# Reading an Antibody Interface on a Bacteroides Protein

The surface covered by this antibody Fv was largely helical, with a nonpolar patch bordered by polar and charged side chains. It belonged to a putative alcohol dehydrogenase from Bacteroides, possibly a single domain of that protein. All structures and effects described here were predicted by a model and, though plausible, remain unverified.

Target sequence: MDTILLARFQSDYRANLLCSVLKNEGIESFKRNENSATVLAGLPGFEIEVYVFDKDYERAKEIYAEGFPDAAQ

Starting Fv: VH: EVQLVESGGGLVKPGGSLKLSCAASGFTFSDYRMSWVRQSPEKRLEWVATISRVRNRQYYPDSVKGRFTISRDNAKNTLYLQMSSLRSDDTAIYYCTRIDFFFLAFEYWGQGTILTVSS VL: DIVVTQSPKFMSTSAGDRVSITCKARQDVNGYLNWYQQKPGQSPKLLIYRASNRHTGVPDRFTGSGSGTDFTLTISSVQSEDVADYFCQQQTLRSSTFGAGTKLELK

Modelled complex:
């Protein structure tokens, strides 16, 4: 099964909150620590990526938008 | 300060209908899931309806499914519960509650409104 | 719907005592088990969310513990204002169920 990037966070705590609610809905999720260099003003890049399976993506987006209304577009 | 104020309770005969309202203030109403929870005269708590913040999902237990409809008007900061085909075992205090999405808990409760279903 | 079974139904204790109330779910609730307090004549109030997290303003003497299917609310030193009914509750995005309640009284 293919995975799709659902959301990015600068906080492990917030990523864990999303993953916990996804699990409550029966949606499997996967975290990835991404140490990309963000080369703007020399700031180091650090992100927690959350992935879900393709089959769950539409429902997972609804959950993400409900939990983080300002971040979801 | 979060405030939830229920209204619309009363005395109804079996088979009747009634609509409850909950006026919300002190928070951004449209950002929250909302629920109705009832408490029987024996003090048992029972969840009866939940609605998502943008109204695209509504959930009910089997005990009320098909008889109760939860709705919300985000412009008026008001939650509703339309009840029909009422039975004596629907007699209860009905509480409006706000759900914190990440706690998945009934974080704030109103004072309740009383429904009595009696001949 | 996940049935939760709460015990004891009644508890009579002395001020200063340590008391525990248990809640058992029929299946794993992934830590989504909450506790509520209802004082006489009042609406329920959230005490503990997600097994062990105290809600704002809840005194340190209230402690939630447990995982999987077995959960406990402990009051380390009961005070007179703790006379109330206590309810456990599990919640998912789709449904919720409550325990039958525990009435706490002082001798």

Numbering is sequential along each chain. Binder residues are marked heavy or light; unmarked residues belong to the target.

In the starting model, heavy Phe101 and Phe102 covered the patch formed by Leu17, Val21, Ile63, Gly67 and Phe68. Heavy Arg33, heavy Arg57 and light Arg94 formed salt bridges with Glu66, Glu62 and Glu25, respectively, while light-chain loops surrounded Asn24. Each trial was compared with the parent sequence, the best design up to that point, and its substitutions were discarded unless stated otherwise.

## Trial 1

Heavy Arg57→Trp/heavy Phe102→Ser made predicted binding much weaker. In CDR-H3, the phenylalanine had touched Leu17, Val21, Gly67 and Phe68; serine reached only Leu17. In CDR-H2, tryptophan hydrogen-bonded to Glu62 but could not replace the salt bridge. Either loss may have contributed.

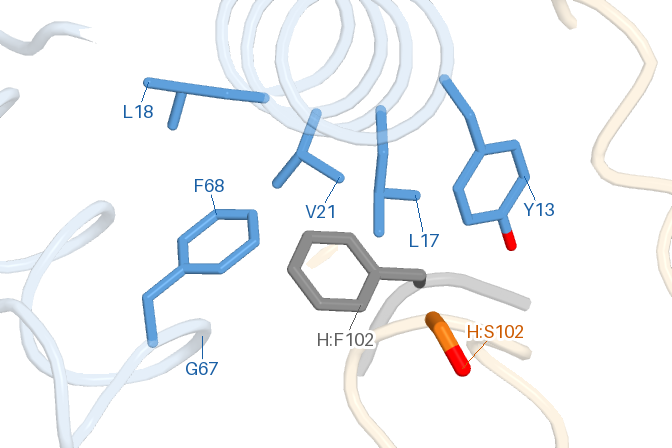
Heavy Phe102→Ser near Leu17, Val21 and Phe68, with the old side chain gray, the new one orange and target residues blue. Only one of the repeated predictions is pictured each time, with dashes for its possible hydrogen bonds; the text counts only contacts that most of the models share.

## Trial 2

Heavy Phe101→Asn/light Tyr32→Leu produced a large predicted loss. The binder shifted, and asparagine lay against Gly67 and Pro69, giving up the ring's contacts with Val21, Ile63 and Glu66. Leucine in CDR-L1 still touched Ser20 and Asn24 but lacked tyrosine's hydrogen bonds to Ser20. A small amide was probably poor cover for nonpolar surface.

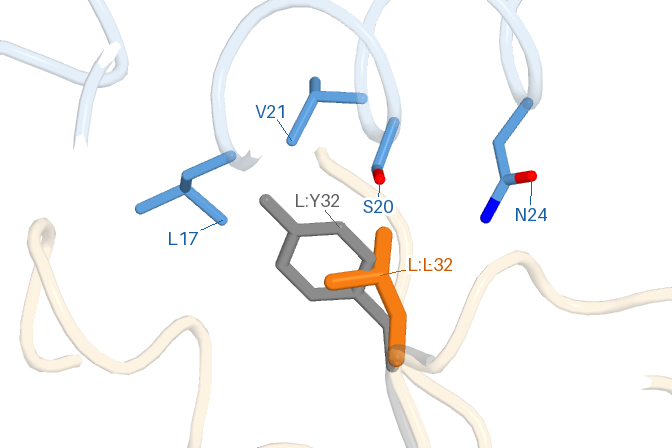
Light Tyr32→Leu near Ser20, Val21 and Asn24, with the old binder laid onto the new pose.

## Trial 3

Heavy Ser52→Gly/heavy Phe102→Met was expected to reduce affinity. Glycine, like serine, only grazed Glu66, while methionine retained just Leu17 among the ring's partners. New backbone hydrogen bonds from CDR-H2 to Glu66 apparently did not compensate.

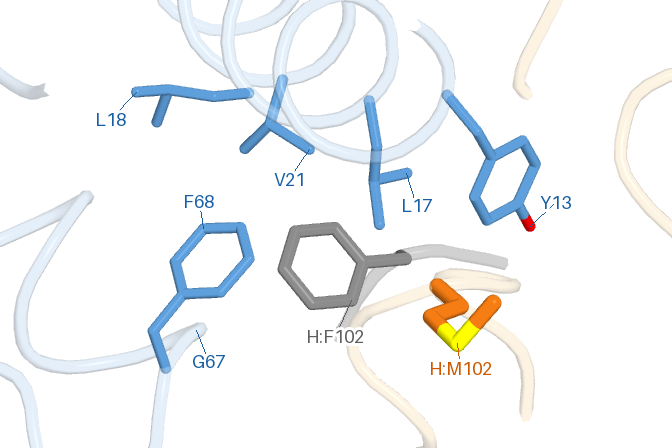
Heavy Phe102→Met near Leu17, Val21, Gly67 and Phe68.

## Trial 4

Heavy Phe102→Met/light Arg50→Tyr was predicted to destabilize the complex. This time methionine kept all the ring's partners and added Leu18. The new CDR-L2 tyrosine hydrogen-bonded to Ser20, but light Tyr32 lost a bond to that residue, and heavy Leu104 left Asn24. Touching the same residues, a flexible chain may still have fitted less well than a rigid ring.

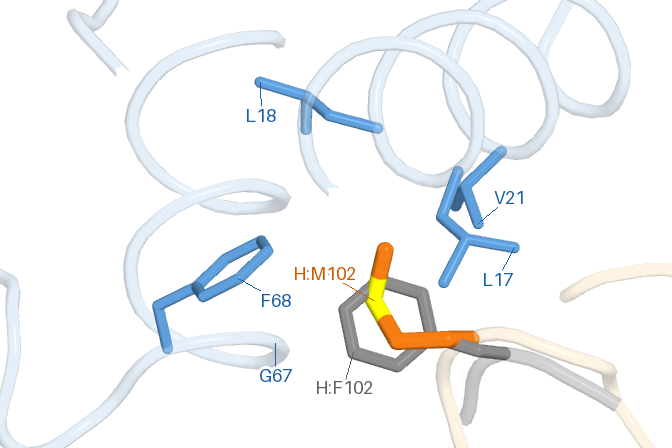
Heavy Phe102→Met among Leu17, Leu18, Val21 and Phe68.

## Trial 5

With light Thr92→Leu/light Leu93→Ser, predicted binding was far weaker. In the parent's CDR-L3, threonine had rested on Asn24, while leucine touched Val21, Glu25 and Ile63 and made a backbone hydrogen bond to Asn24. The variant could not be placed reliably, so lost nonpolar packing was only a possible cause.

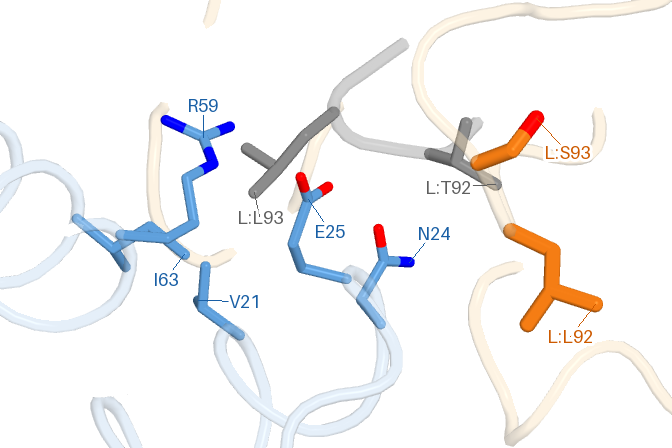
Light Thr92→Leu/light Leu93→Ser near Val21, Asn24 and Ile63, with the variant laid onto the earlier pose.

## Trial 6

Light Gln91→Leu/light Leu93→Tyr was expected to reduce affinity sharply. Both original residues had made backbone hydrogen bonds with Asn24, and again no dependable binding geometry emerged. Such bonds depend on loop shape, which either replacement could have disturbed.

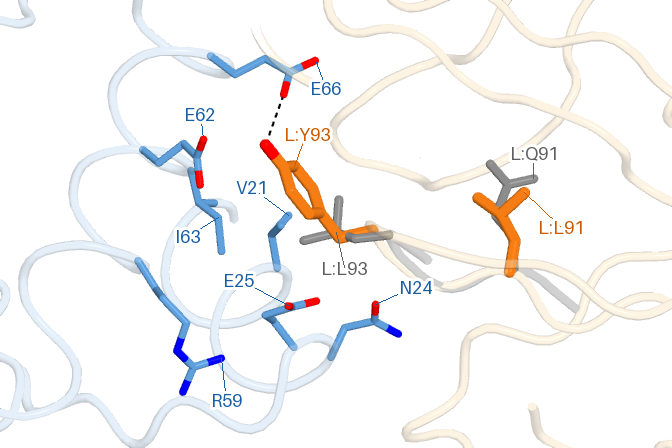
Light Gln91→Leu/light Leu93→Tyr near Val21, Asn24, Glu25 and Ile63.

## Trial 7

Heavy Arg57→Tyr/heavy Phe101→Ile gave a predicted loss. Tyrosine traded the Glu62 salt bridge for a hydrogen bond. Isoleucine kept Val21 and Glu66 but missed Ile63 and Gly67, suggesting that nonpolar character without the ring's reach was insufficient.

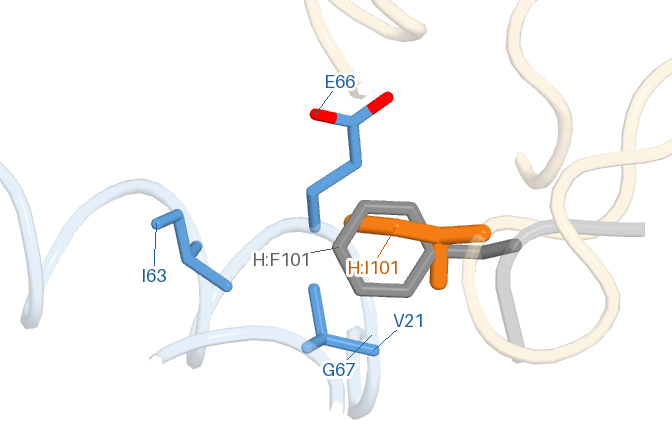
Heavy Phe101→Ile near Val21, Ile63, Glu66 and Gly67.

## Trial 8

Heavy Ser52→Thr/light Asn30→Leu gave a predicted gain. Threonine packed against Glu66, which serine had only grazed, although heavy Arg33 now kept only its salt bridge there. Leucine lay on Lys23 as asparagine had, perhaps better matching the hydrocarbon stem of the lysine. Their separate effects were unresolved, and both entered the parent sequence.

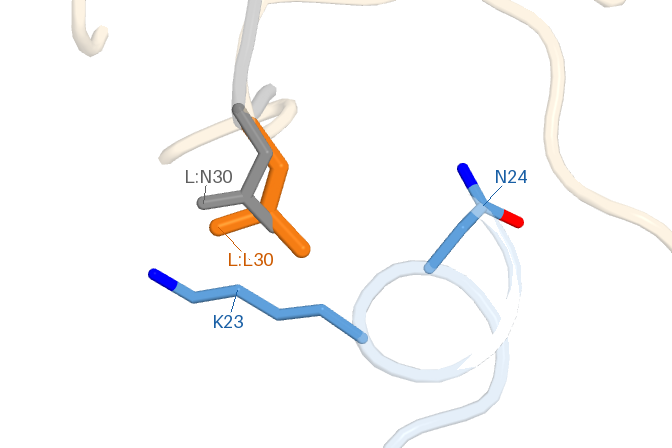
Light Asn30→Leu beside Lys23 and Asn24.

## Trial 9

Heavy Thr52→Pro/heavy Phe101→Glu was predicted to destabilize the complex severely. The model found no convincing placement. Glutamate would have brought negative charge to a site bounded by Val21, Ile63 and the acidic Glu66, while proline could have distorted CDR-H2 where threonine had met Glu66.

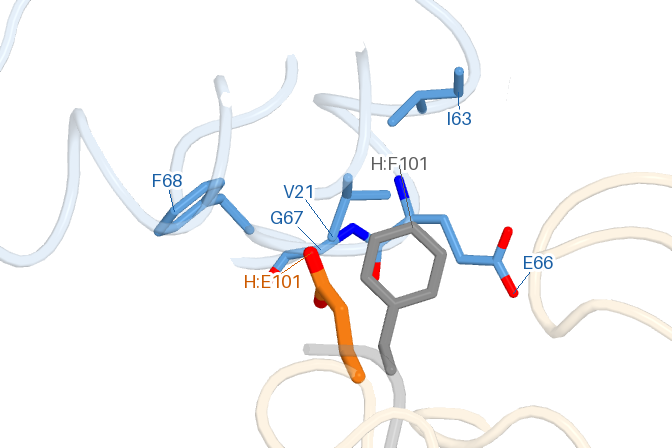
Heavy Phe101→Glu near Val21, Ile63 and Glu66, with the variant laid onto the earlier pose.

## Trial 10

A large predicted loss followed heavy Arg33→Lys/light Tyr32→Ser. The variant's position on the target was uncertain. Lysine preserved the charge in CDR-H1 but perhaps not the geometry of the Glu66 salt bridge, and serine was probably too small to span Ser20 and Asn24 as tyrosine had.

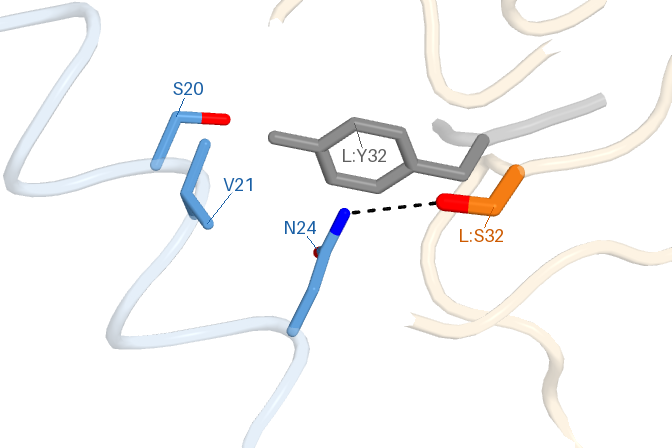
Light Tyr32→Ser near Ser20, Val21 and Asn24.

## Trial 11

Heavy Arg57→Glu/heavy Phe101→Tyr made predicted binding considerably weaker. Arginine had paired with Glu62 while lying close to the like-charged Arg59; glutamate reversed both relationships, and heavy Tyr59 lost its hydrogen bond to Arg59. The new tyrosine kept most ring contacts but exchanged packing on Ile63 for a bond to its backbone. Burying a hydroxyl there may have been costly.

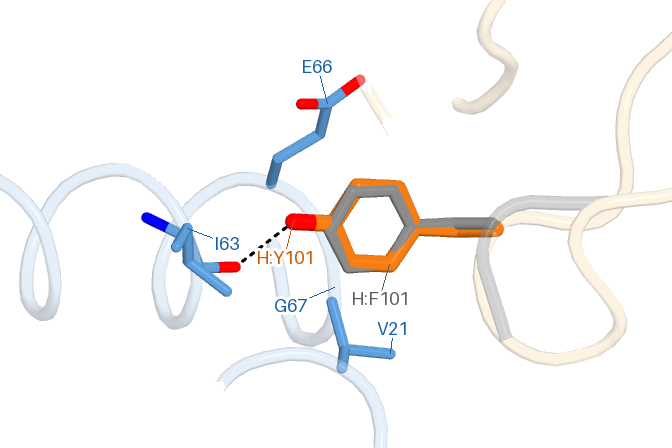
Heavy Phe101→Tyr among Val21, Ile63, Glu66 and Gly67.

## Trial 12

Heavy Arg53→Gly/light Leu30→Pro was expected to reduce affinity greatly. Arginine had hydrogen-bonded to the Ala65 backbone and lain across Glu66 and Pro69; glycine held none of these contacts. Proline left Lys23 and merely brushed Asn24. The binder thus lost contacts at both edges of the site, a likely explanation.

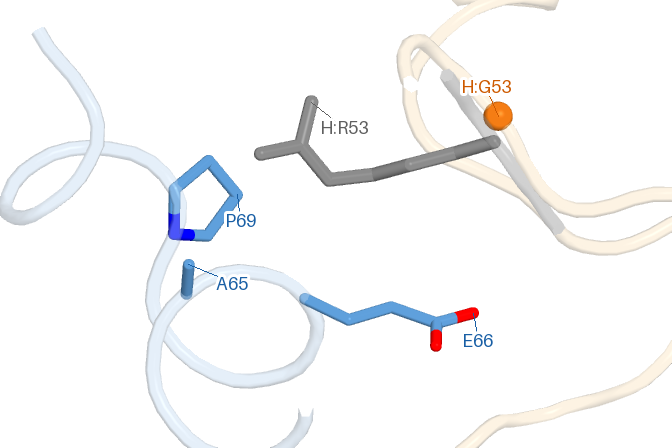
Heavy Arg53→Gly near Ala65, Glu66 and Pro69.

## Trial 13

For heavy Val54→Thr/heavy Phe106→Asp, predicted binding was stronger. Neither position, in CDR-H2 and CDR-H3 respectively, made lasting target contact before or after. Elsewhere, heavy Asp31 reached Pro69 and heavy Arg53 gained a hydrogen bond to the Glu66 backbone, while light Gln91 lost its bond to Asn24. Any benefit was presumably indirect, perhaps through loop positioning. Both substitutions were carried forward.

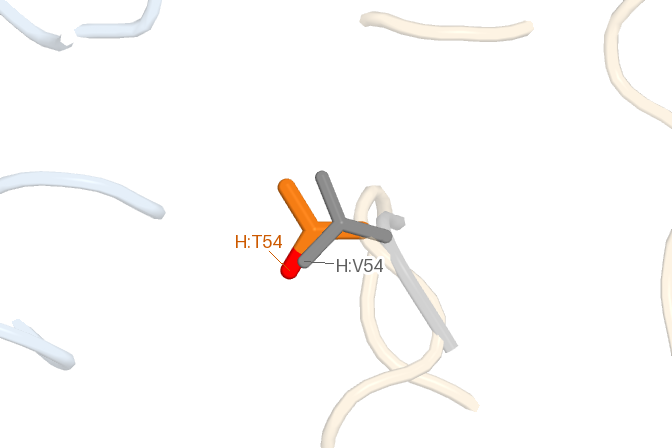
Heavy Val54→Thr, with no target residue close enough to be drawn.

## Trial 14

Heavy Asn56→Gly/light Leu30→Tyr led to a predicted loss. Tyrosine touched Lys23 just as leucine had, and glycine gave up only a marginal contact with Glu62. These local changes explained little, although heavy Asp31 also left Pro69 and heavy Arg53 lost its bond to Ala65.

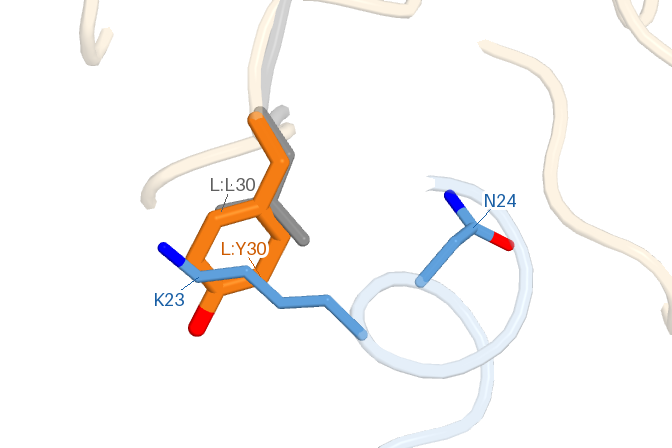
Light Leu30→Tyr beside Lys23 and Asn24.

## Trial 15

Heavy Thr52→Val/light Tyr32→Lys was predicted to destabilize the complex markedly. Valine preserved the packing on Glu66. Lysine touched Asn24 and hydrogen-bonded to its backbone but abandoned Ser20, and heavy Leu104 lost Asn24. A flexible, charged chain seemed a poor replacement for the ring, though valine's share was unknown.

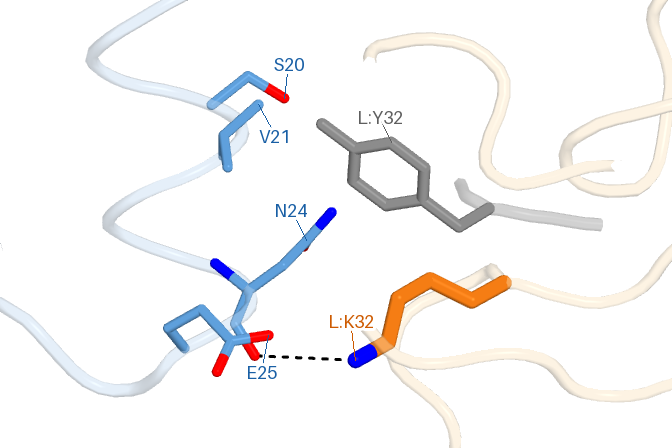
Light Tyr32→Lys near Ser20, Val21 and Asn24.

## Trial 16

Predicted binding was much weaker with heavy Phe102→Tyr/light Tyr32→Leu. The new tyrosine hydrogen-bonded to Arg14 and kept Leu17 and Phe68, but left Val21 and Gly67, as though its hydroxyl had drawn the ring aside. Leucine retained only Asn24, and light Leu93 lost its backbone bond to that residue.

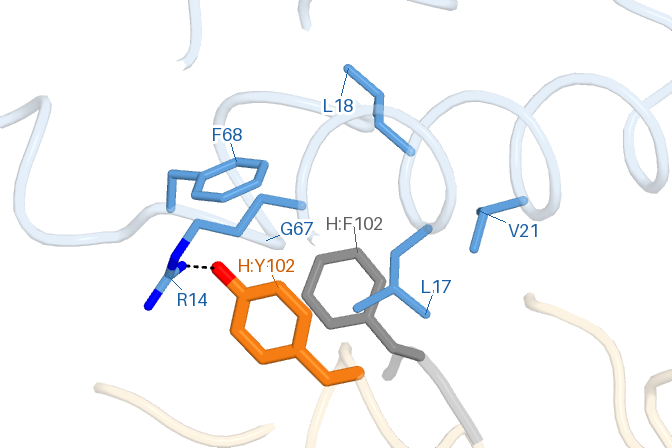
Heavy Phe102→Tyr near Arg14, Leu17, Val21 and Phe68.

## Trial 17

Heavy Ala105→Thr/light Tyr32→Phe was expected to enhance affinity. Phenylalanine gave up the hydrogen bonds to Ser20 yet still packed on Ser20 and Asn24. Heavy position 105 remained out of steady contact, but nearby heavy Phe103 reached Leu17, and light Gln91 regained its bond to Asn24. Alongside the leucine, serine and lysine variants, this suggested that the ring mattered more than its hydroxyl. Both substitutions joined the parent sequence, without either being tested alone.

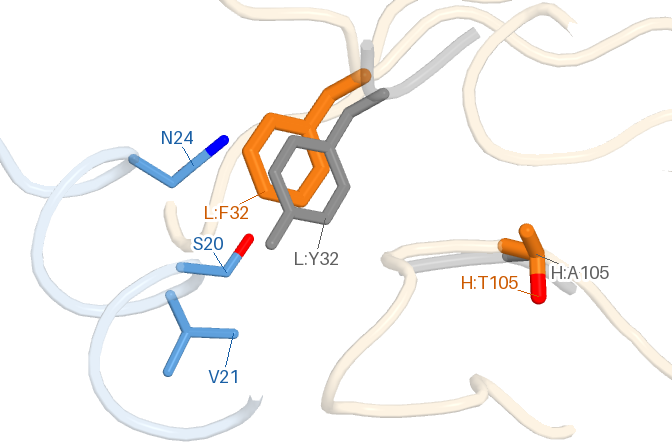
Light Tyr32→Phe/heavy Ala105→Thr, with Ser20, Val21 and Asn24.

## Trial 18

Heavy Asp100→Ala/light Val29→Thr left predicted binding essentially unchanged. Neither position, in CDR-H3 and CDR-L1 respectively, engaged the target steadily in either form. Val21 gained a contact with light Phe32 and lost one with heavy Phe101, possibly an even exchange. The parent sequence was retained.

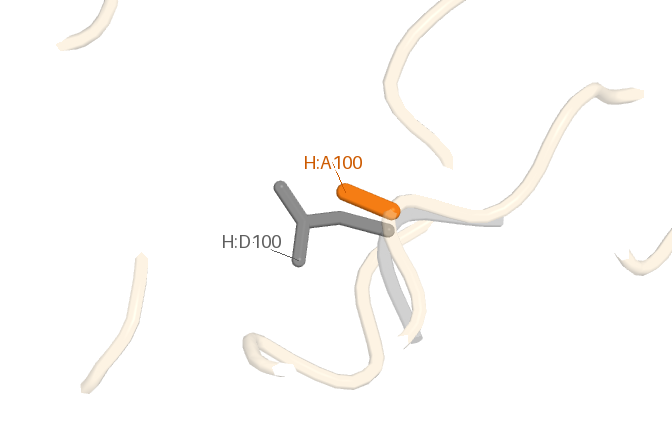
Heavy Asp100→Ala, with no target residue near enough to be shown.

## What the target favored

The best design came from trial 17. It carried heavy Ser52→Thr/Val54→Thr/Ala105→Thr/Phe106→Asp and light Asn30→Leu/Tyr32→Phe. Its interface was modelled with confidence, and its predicted binding was far stronger than that of the starting Fv.

Final Fv: VH: EVQLVESGGGLVKPGGSLKLSCAASGFTFSDYRMSWVRQSPEKRLEWVATITRTRNRQYYPDSVKGRFTISRDNAKNTLYLQMSSLRSDDTAIYYCTRIDFFFLTDEYWGQGTILTVSS VL: DIVVTQSPKFMSTSAGDRVSITCKARQDVLGFLNWYQQKPGQSPKLLIYRASNRHTGVPDRFTGSGSGTDFTLTISSVQSEDVADYFCQQQTLRSSTFGAGTKLELK

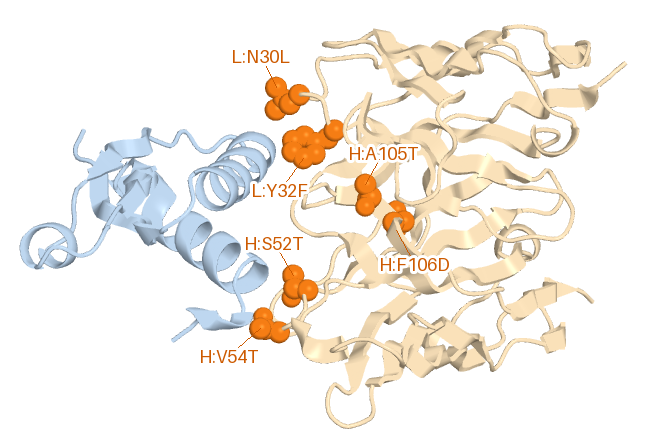
The final complex, with the target pale blue, the binder pale orange and side chains that differ from the start shown as orange spheres.

Because substitutions came in pairs, preferences at single positions remained inferences. The predictions favored phenylalanine at heavy 101 and 102, covering Leu17, Val21, Ile63, Gly67 and Phe68, and an aromatic ring at light 32 across Ser20 and Asn24. They also favored leucine at light 93 against Ile63, with the CDR-L3 backbone bonded to Asn24.

Around this core, the preferred designs kept arginine at heavy 33 and 57 to pair with Glu66 and Glu62, and at heavy 53 to bond to the backbone of Ala65 and Glu66. Light Arg94, never varied, paired with Glu25. Threonine at heavy 52 and leucine at light 30 supplied modest packing against Glu66 and Lys23.

The predictions argued against shrinking the central rings, adding polar groups over the nonpolar patch, replacing the heavy-chain arginines at the rim, or altering light 91–93. The designs they favored preserved that core and changed only its margins and supporting loop positions.